Tuning a minibinder against a hemerythrin-like protein

The starting design is a 64-residue minibinder with two helices, set against a hemerythrin-like domain-containing protein from Streptosporangiales. All structures and binding outcomes here come from computer prediction, and none has been measured in the lab.

Target sequence: MADRPADGTAQRLVAWGDELVRLHDGFRRDLAALREDADRLRRGLAPRGRGAPPLAEQLRGHCLAFCDRLHEHHGEEDTALFPALGADFPELTAALERLRREHAVVARLLARIRAAVAELEDGPDHDGPDGGRTARLADDLDRLSAELTAHLDYEEAQLVPVLNRLTTLPGH

Starting design: MKEEEKKYEKAKKMMEELIEILKRFRESGDPEYDYEQFRFFFKLIFKLIFFLRKQKKIIKKEKQ

A model of the two together, with the target as the first chain:
């Protein structure tokens, strides 16, 4: 099977906005999986896979990795992509400022999630009036899901059309 | 002036090579590469795109 078109014109039509969406879809999928695992932990269900570590241990590792990857992605946007977009497309300035403020909201939620998973245990944790450490993590993941979904939807609506206009190779 | 054109052409070739690598891995359907390596190449490609746009403006300005 051919790996790419033979037509050189088609090679110059990379839709970079669509590539951003593909990356963001990875974050959407990973967050959904974290929420499912937190729900399984709340219900006392077994970990995924035979011989796997306890679910709390798996969830802690996966949550921390997700937080790191999302933080890095937003850092690259804040320090590189957004300044470059603002320089080339000044009409995006207000959208980029909103996106940076939304990154701060997400960062605060990630800090809450990091703290919650640091205290996560597989044993009983239902001593509080709101269902314990596992319920608090699940609530924080739900808050992140709502905020991140709205954030990614807004970012894509504002930036994908502009990024897709970069489909020709530089030099034109 | 010719040095700037050389920098532009080298960066353009590098971007084209990264784009081809990204396309091959995207078409392969490898889920592991589809996430971590794709993120890495995605970040580099955008840096090169905006670098090339900046260099093209410099080259045009010097020819006017």
């Amino acid at each position: 099977m051919a790996d790419r078109p033979a037509d050189g014109t088609a090679q110059r039509l990379v839709a970079w906005g669509d590539e951003l969406v593909r990356l963001h879809d990875g974050f959407r999928r990973d967050l959904a999986a974290l929420r499912e695992d937190a729900d399984r932990l709340r219900r006392g269900l077994a970990p995924r896979g035979r011989g796997a570590p306890p679910l709390a241990e798996q969830l802690r590792g996966h949550c921390l990795a997700f937080c790191d990857r999302l933080h890095e992605h937003h850092g690259e946007e804040d320090t590189a992509l957004f300044p470059a977009l603002g320089a080339d497309f000044p009409e995006l300035t207000a959208a980029l400022e909103r996106l940076r403020r939304e990154h701060a909201v997400v960062a605060r939620l990630l800090a809450r999630i990091r703290a919650a998973v640091a205290e996560l245990e597989d044993g009983p944790d239902h001593d509080g009036p709101d269902g314990g450490r596992t319920a608090r993590l699940a609530d924080d993941l739900d808050r992140l899901s709502a905020e991140l979904t709205a954030h990614l939807d807004y970012e894509e609506a504002q930036l994908v059309p502009v990024l897709n206009r970069l489909t020709t190779l530089p030099g034109h | 002036m010719k040095e700037e054109e050389k920098k532009y052409e080298k960066a353009k070739k590098m971007m084209e090579e990264l784009i081809e690598i990204l396309k091959r891995f995207r078409e392969s359907g490898d889920p592991e590469y589809d996430y971590e390596q794709f993120r890495f190449f995605f970040k580099l490609i955008f840096k090169l795109i905006f670098f090339l746009r900046k260099q093209k403006k410099i080259i045009k300005k010097e020819k006017q």

The binder's second helix makes most of the contact. Its F42, I45, F46, I49 and F50 cover a greasy stretch of the target that includes W16, L20, L23, L81 and L85, while its R39, K43, R53 and K57 pair with the target's acidic E72, E76 and D88. From the first helix, I19 and L22 also lean on target W16.

Each candidate makes a few substitutions in the binder and is compared with the working design, the best one so far.

Q: What happens to predicted binding in the K23L/K56M candidate?

A: It likely goes down. Binder K23, in the first helix, only grazes target V14, and K56, in the second, only grazes target G171. With both lysines made hydrophobic, the binder has no reliable placement. Such light contacts do not explain the result.

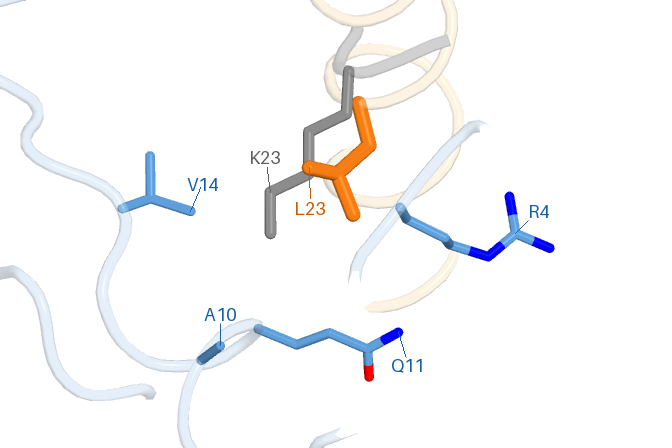
K23L, with the candidate laid onto the earlier pose near target Q11 and V14, showing the old side chain in gray, the new in orange and target residues in blue. These views use one predicted model apiece and draw its polar contacts as dashes; the text counts only contacts that most of the models share.

Q: What does Y8R/E20L/R26M do to modelled binding?

A: It impairs it in the model, which finds no convincing pose. All three positions are in the first helix: Y8 rests on target P170, E20 has no steady partner, and R26 forms a salt bridge with target E19. Methionine cannot keep that bridge, a plausible cost, though the other substitutions may contribute.

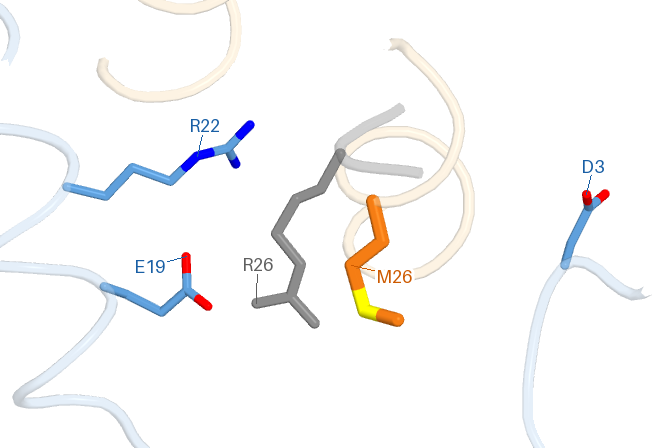
R26M, with the candidate laid onto the earlier pose near target E19 and R22.

Q: How does R39Y/I49V change predicted affinity for the target?

A: It probably lowers it, and the complex becomes uncertain. Tyrosine removes the charge that binder R39 offers target E72, while valine shortens a side chain that sits against target W16. Either loss could matter.

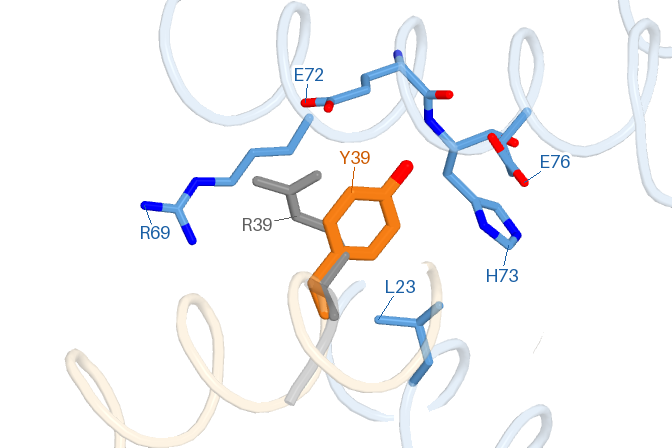
R39Y with target L23, R69, E72, H73 and E76.

Q: Is K23Y/F46Y predicted to be a help, a hindrance or neither?

A: A predicted hindrance, with no dependable pose. Binder K23 only brushes target V14, but F46 nestles among target W16, L81 and L163. A tyrosine hydroxyl may be hard to satisfy in those oily surroundings.

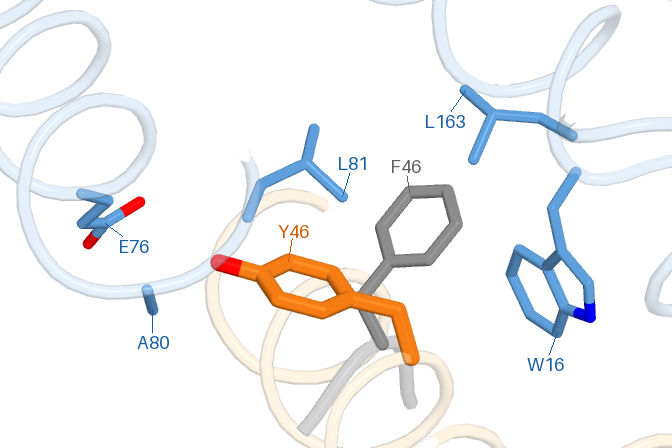
F46Y with target W16, A80, L81 and L163.

Q: What happens to computed binding with Y8E/F38Y/F46Y?

A: It likely falls, again without a settled pose. Binder Y8 gives up the ring that lies on target P170, and F38, against target E19, gains a hydroxyl. F46Y has now appeared in two weaker candidates, which makes it a suspect, though it is never tested alone.

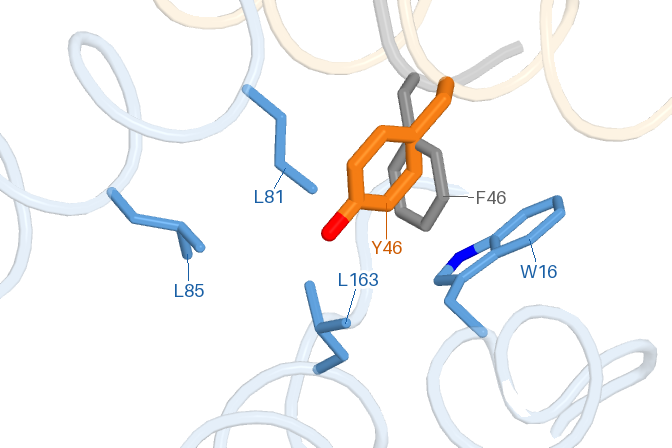
F46Y with target W16, L81, L85 and L163.

Q: What does K43F/F46L do to predicted binding?

A: It greatly enhances it in the model. Binder K43 forms salt bridges with target E72 and E76, whereas F43 lies against target H73, E76, E77 and L81. Next to it, the smaller L46 keeps target W16 but lets go of L81 and L163. Binder F42 also reaches target W16, and K47 meets target A80.

The two substitutions may cooperate, with a ring at 43 taking over target L81 as position 46 withdraws. Both go into the working design.

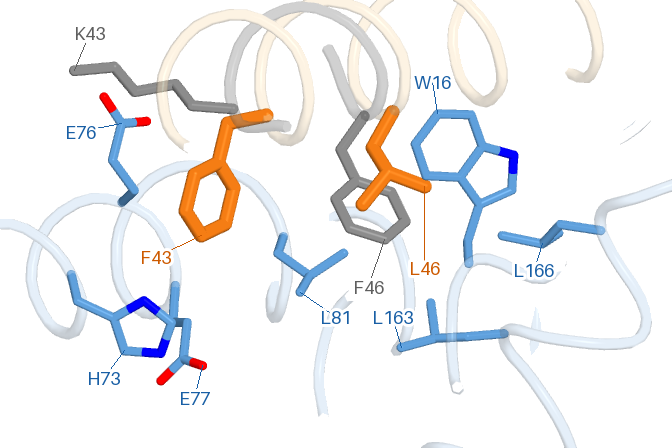
K43F/F46L with target W16, H73, E76, E77 and L81.

Q: How does E20Y/Y35L/I49M change modelled affinity?

A: It probably lowers it, so the working design stands. Binder position 20 loses a faint touch on target R12. At the start of the second helix, Y35 rests on target G26 and R69, while L35 only skims target L23 and D30. M49 keeps target W16 and adds L166, but binder I19 leaves W16 and R53 leaves L166. The longer methionine may be displacing its neighbors.

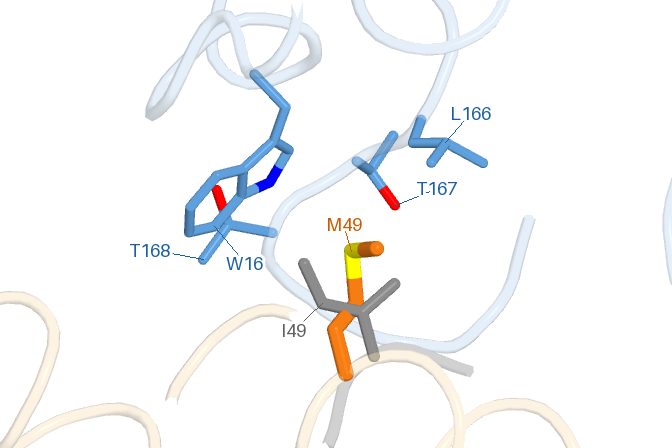
I49M with target W16, L166, T167 and T168.

Q: What is the computed verdict on L22F/Y35L/K57R: help, hindrance or neither?

A: A predicted help, and all three are carried forward. Binder F22 keeps the leucine's contact with target W16 and extends to E19. L35 again makes only light contact, and R57 preserves the salt bridge to target D88. Binder R26 also settles against target E19, and R39 against H73. The broader ring at 22 is an appealing explanation, but it is not isolated. Y35L appears in both a weaker and a stronger candidate, so its own effect is unclear.

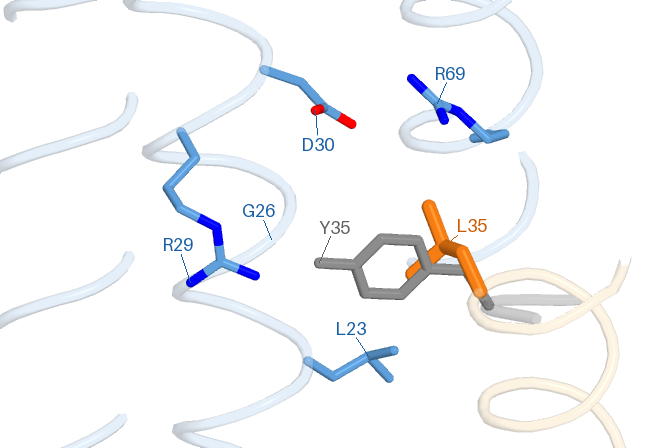
Y35L with target L23, G26, D30 and R69.

Q: What happens to predicted binding in the E20W/F42W candidate?

A: It likely drops sharply, and the pose shifts. Binder position 20 has no steady partner either way. F42, however, fits against target W16, E19 and L20, and W42 holds none of them. Tryptophan is probably too bulky for this central spot.

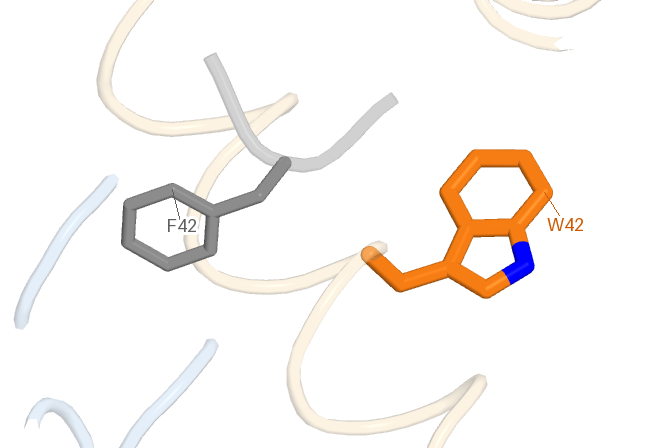
F42W, with the old binder laid onto the new pose and no target residue near enough to draw.

Q: What does E16A/R53Y do to computed binding?

A: It is expected to impair it. Binder E16, in the first helix, loses its salt bridge to target R12. Y53 still lies on target L166 but lacks arginine's bridge to D88. Binder L35 picks up target F27, while I19 slips off W16. The lost charge pairs are a reasonable explanation, and neither substitution is kept.

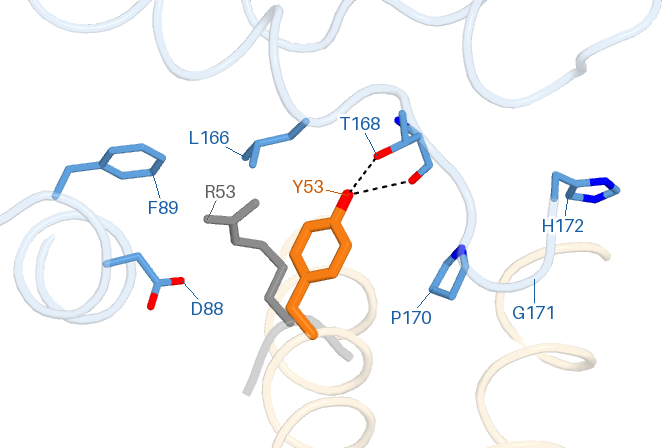
R53Y with target D88, F89, L166 and P170.

Q: How does E16M/K47P change predicted affinity?

A: It probably lowers it a great deal. Binder M16 trades the bridge to target R12 for a glancing touch on L169. P47 loses lysine's bridge to target E76 and most of its contact with A80. Binder R39 takes up E76, but I19 again leaves target W16. Proline lacks the backbone hydrogen a helix relies on, so it may also distort the main binding helix.

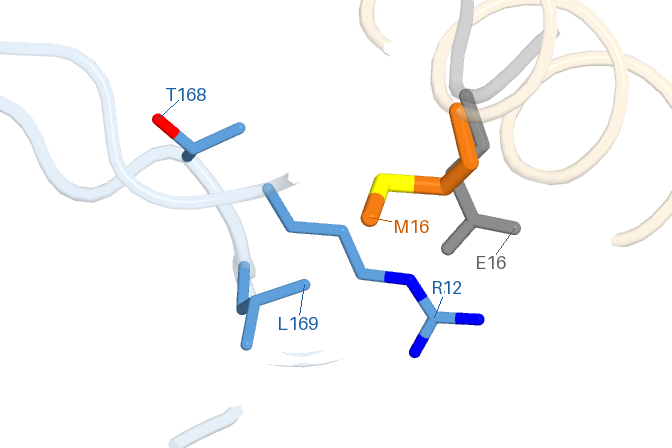
E16M with target R12, T168 and L169.

Q: Is L35V/F42Y expected to help binding, hinder it or neither?

A: Neither, really, in the prediction, so it is not adopted. Binder V35 loses the leucine's already light contacts. Y42 keeps target W16, E19 and L20, adds L23, and hydrogen bonds to the backbone of W16. Binder R53 gains target L169, but R26 and F38 lose packing around target E19 and R22. The hydroxyl finds a partner here, which may be why it is tolerated.

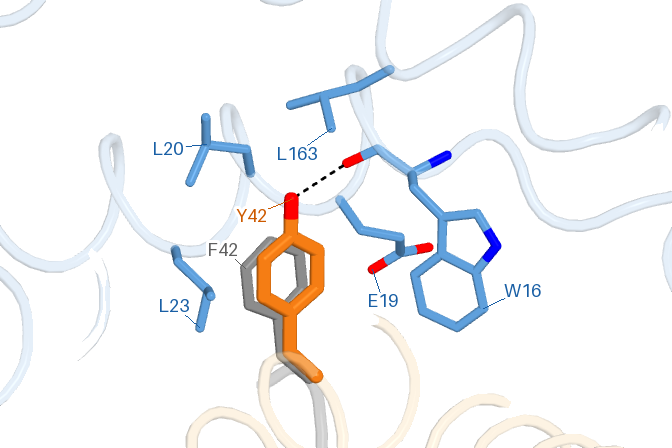
F42Y with target W16, E19, L20 and L23.

Q: What happens to modelled binding with E36V/L46I?

A: It likely stays put, as does the working design. Binder E36 touches target R69 but sits near the like-charged E72, and valine gives up both the contact and the possible repulsion. I46 meets target W16 just as leucine does, suggesting that either aliphatic shape serves. Binder R39 loses target L23 at no evident cost.

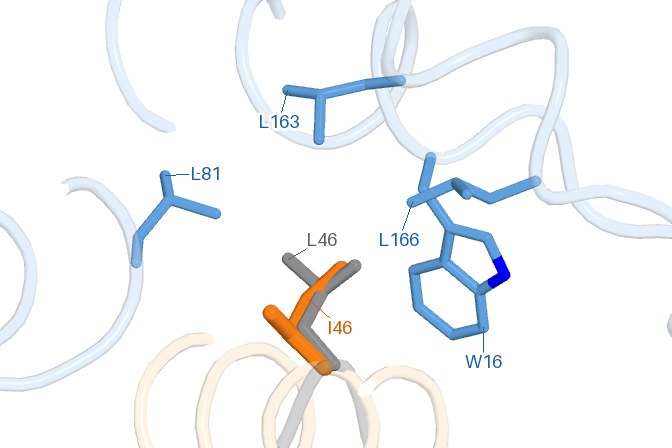
L46I with target W16, L81, L163 and L166.

Q: What does F42R/F43R do to predicted binding?

A: It severely impairs it in the model. Binder R42 retains only target W16. R43 forms a salt bridge with target E76 but abandons H73, E77 and L81. Binder I19, F38 and R39 lose contacts too, although K23 gains target L13. Even beside acidic residues, charge seems a poor replacement for these rings.

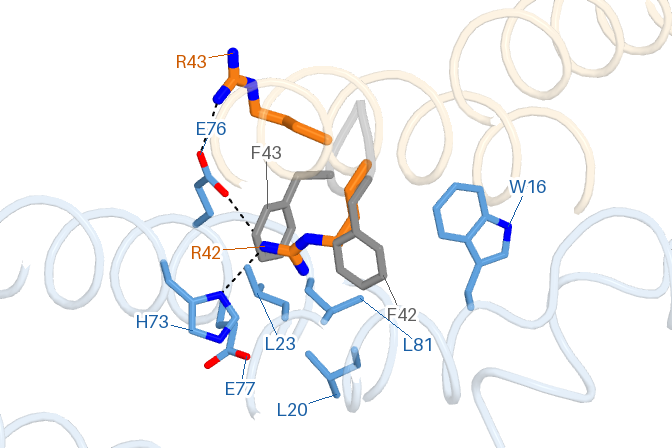
F42R/F43R with target W16, L20, H73, E76 and L81.

Q: How does R26K/E36D change computed affinity?

A: It probably leaves it about the same, and the candidate is set aside. Binder K26 copies arginine, bridging to target E19 while staying close to the positive R22. The shorter D36 forms a salt bridge with target R69 and no longer crowds E72. That looks favorable, yet this pair brings no clear gain.

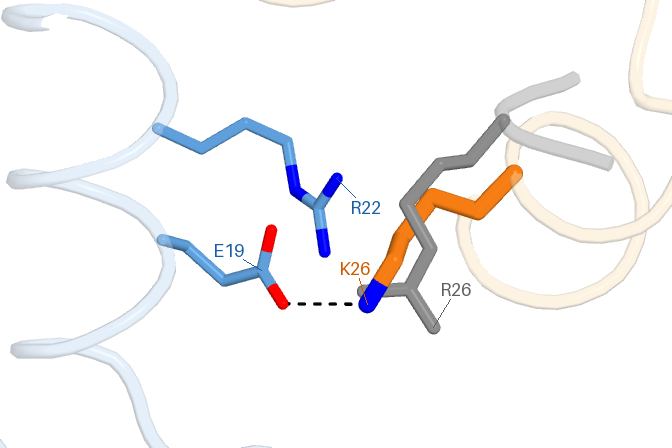
R26K with target E19 and R22.

Q: Is E36D/R39Q a predicted help, a hindrance or neither?

A: A help, by the prediction, and both are kept. Binder D36 rests on target R69 and forms a salt bridge with it. Q39 gives up arginine's bridge to target E72 and its contact with L23, but stays against H73 and hydrogen bonds to both H73 and the backbone of R69. Binder L35 now settles on target G26 and F27, while F38 leaves E19. Since E36D brings no gain alongside R26K, the compact hydrogen bonding of Q39 may be the difference, perhaps helped by D36.

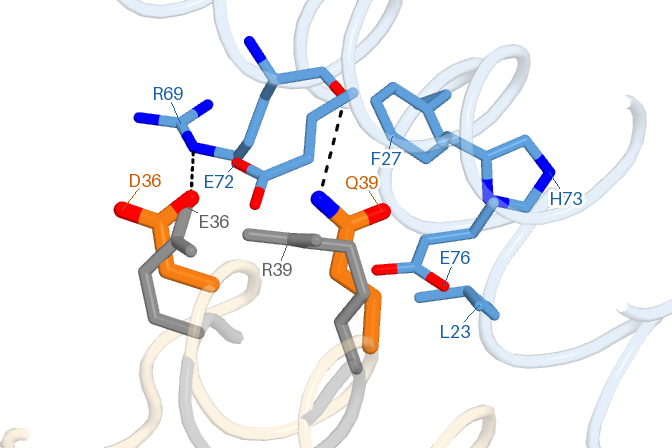
E36D/R39Q with target L23, R69, E72 and H73.

That candidate is the best overall. It carries L22F/Y35L/E36D/R39Q/K43F/F46L/K57R, has a confidently modelled interface, and is predicted to bind far better than the starting design.

Final design: MKEEEKKYEKAKKMMEELIEIFKRFRESGDPEYDLDQFQFFFFLILKLIFFLRKQKRIIKKEKQ

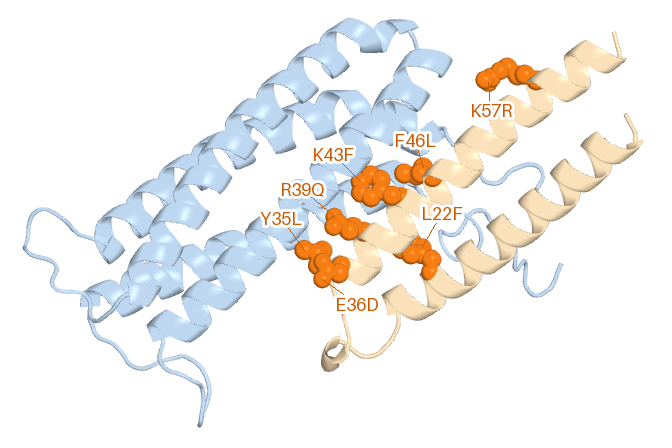
The whole final complex, with the target pale blue, the binder pale orange and side chains that differ from the start as orange spheres.

So what does this target want? The predictions favor a hydrophobic cluster around target W16, supplied by binder I19, F22, F42, I45, L46 and I49. Position 42 suits phenylalanine or tyrosine, and 46 suits leucine or isoleucine. A phenylalanine at 43 covers target H73 and L81, while F50, never varied, covers target A84, L85 and L166.

Around that core, the predictions favor well-matched polar partners: glutamine at binder 39 for target H73, aspartate at 36 for target R69, and positive side chains at 26 for target E19, at 47 for E76, and at 53 and 57 for D88.

They argue against tryptophan at 42, arginines at 42 and 43, tyrosine at 46 and proline within the second helix. Removing the binder's charges at 16, 26 or 53, or pulling I19 off target W16, also goes with weaker predicted binding. Every substitution is tested in company, so these preferences for single positions remain inferences.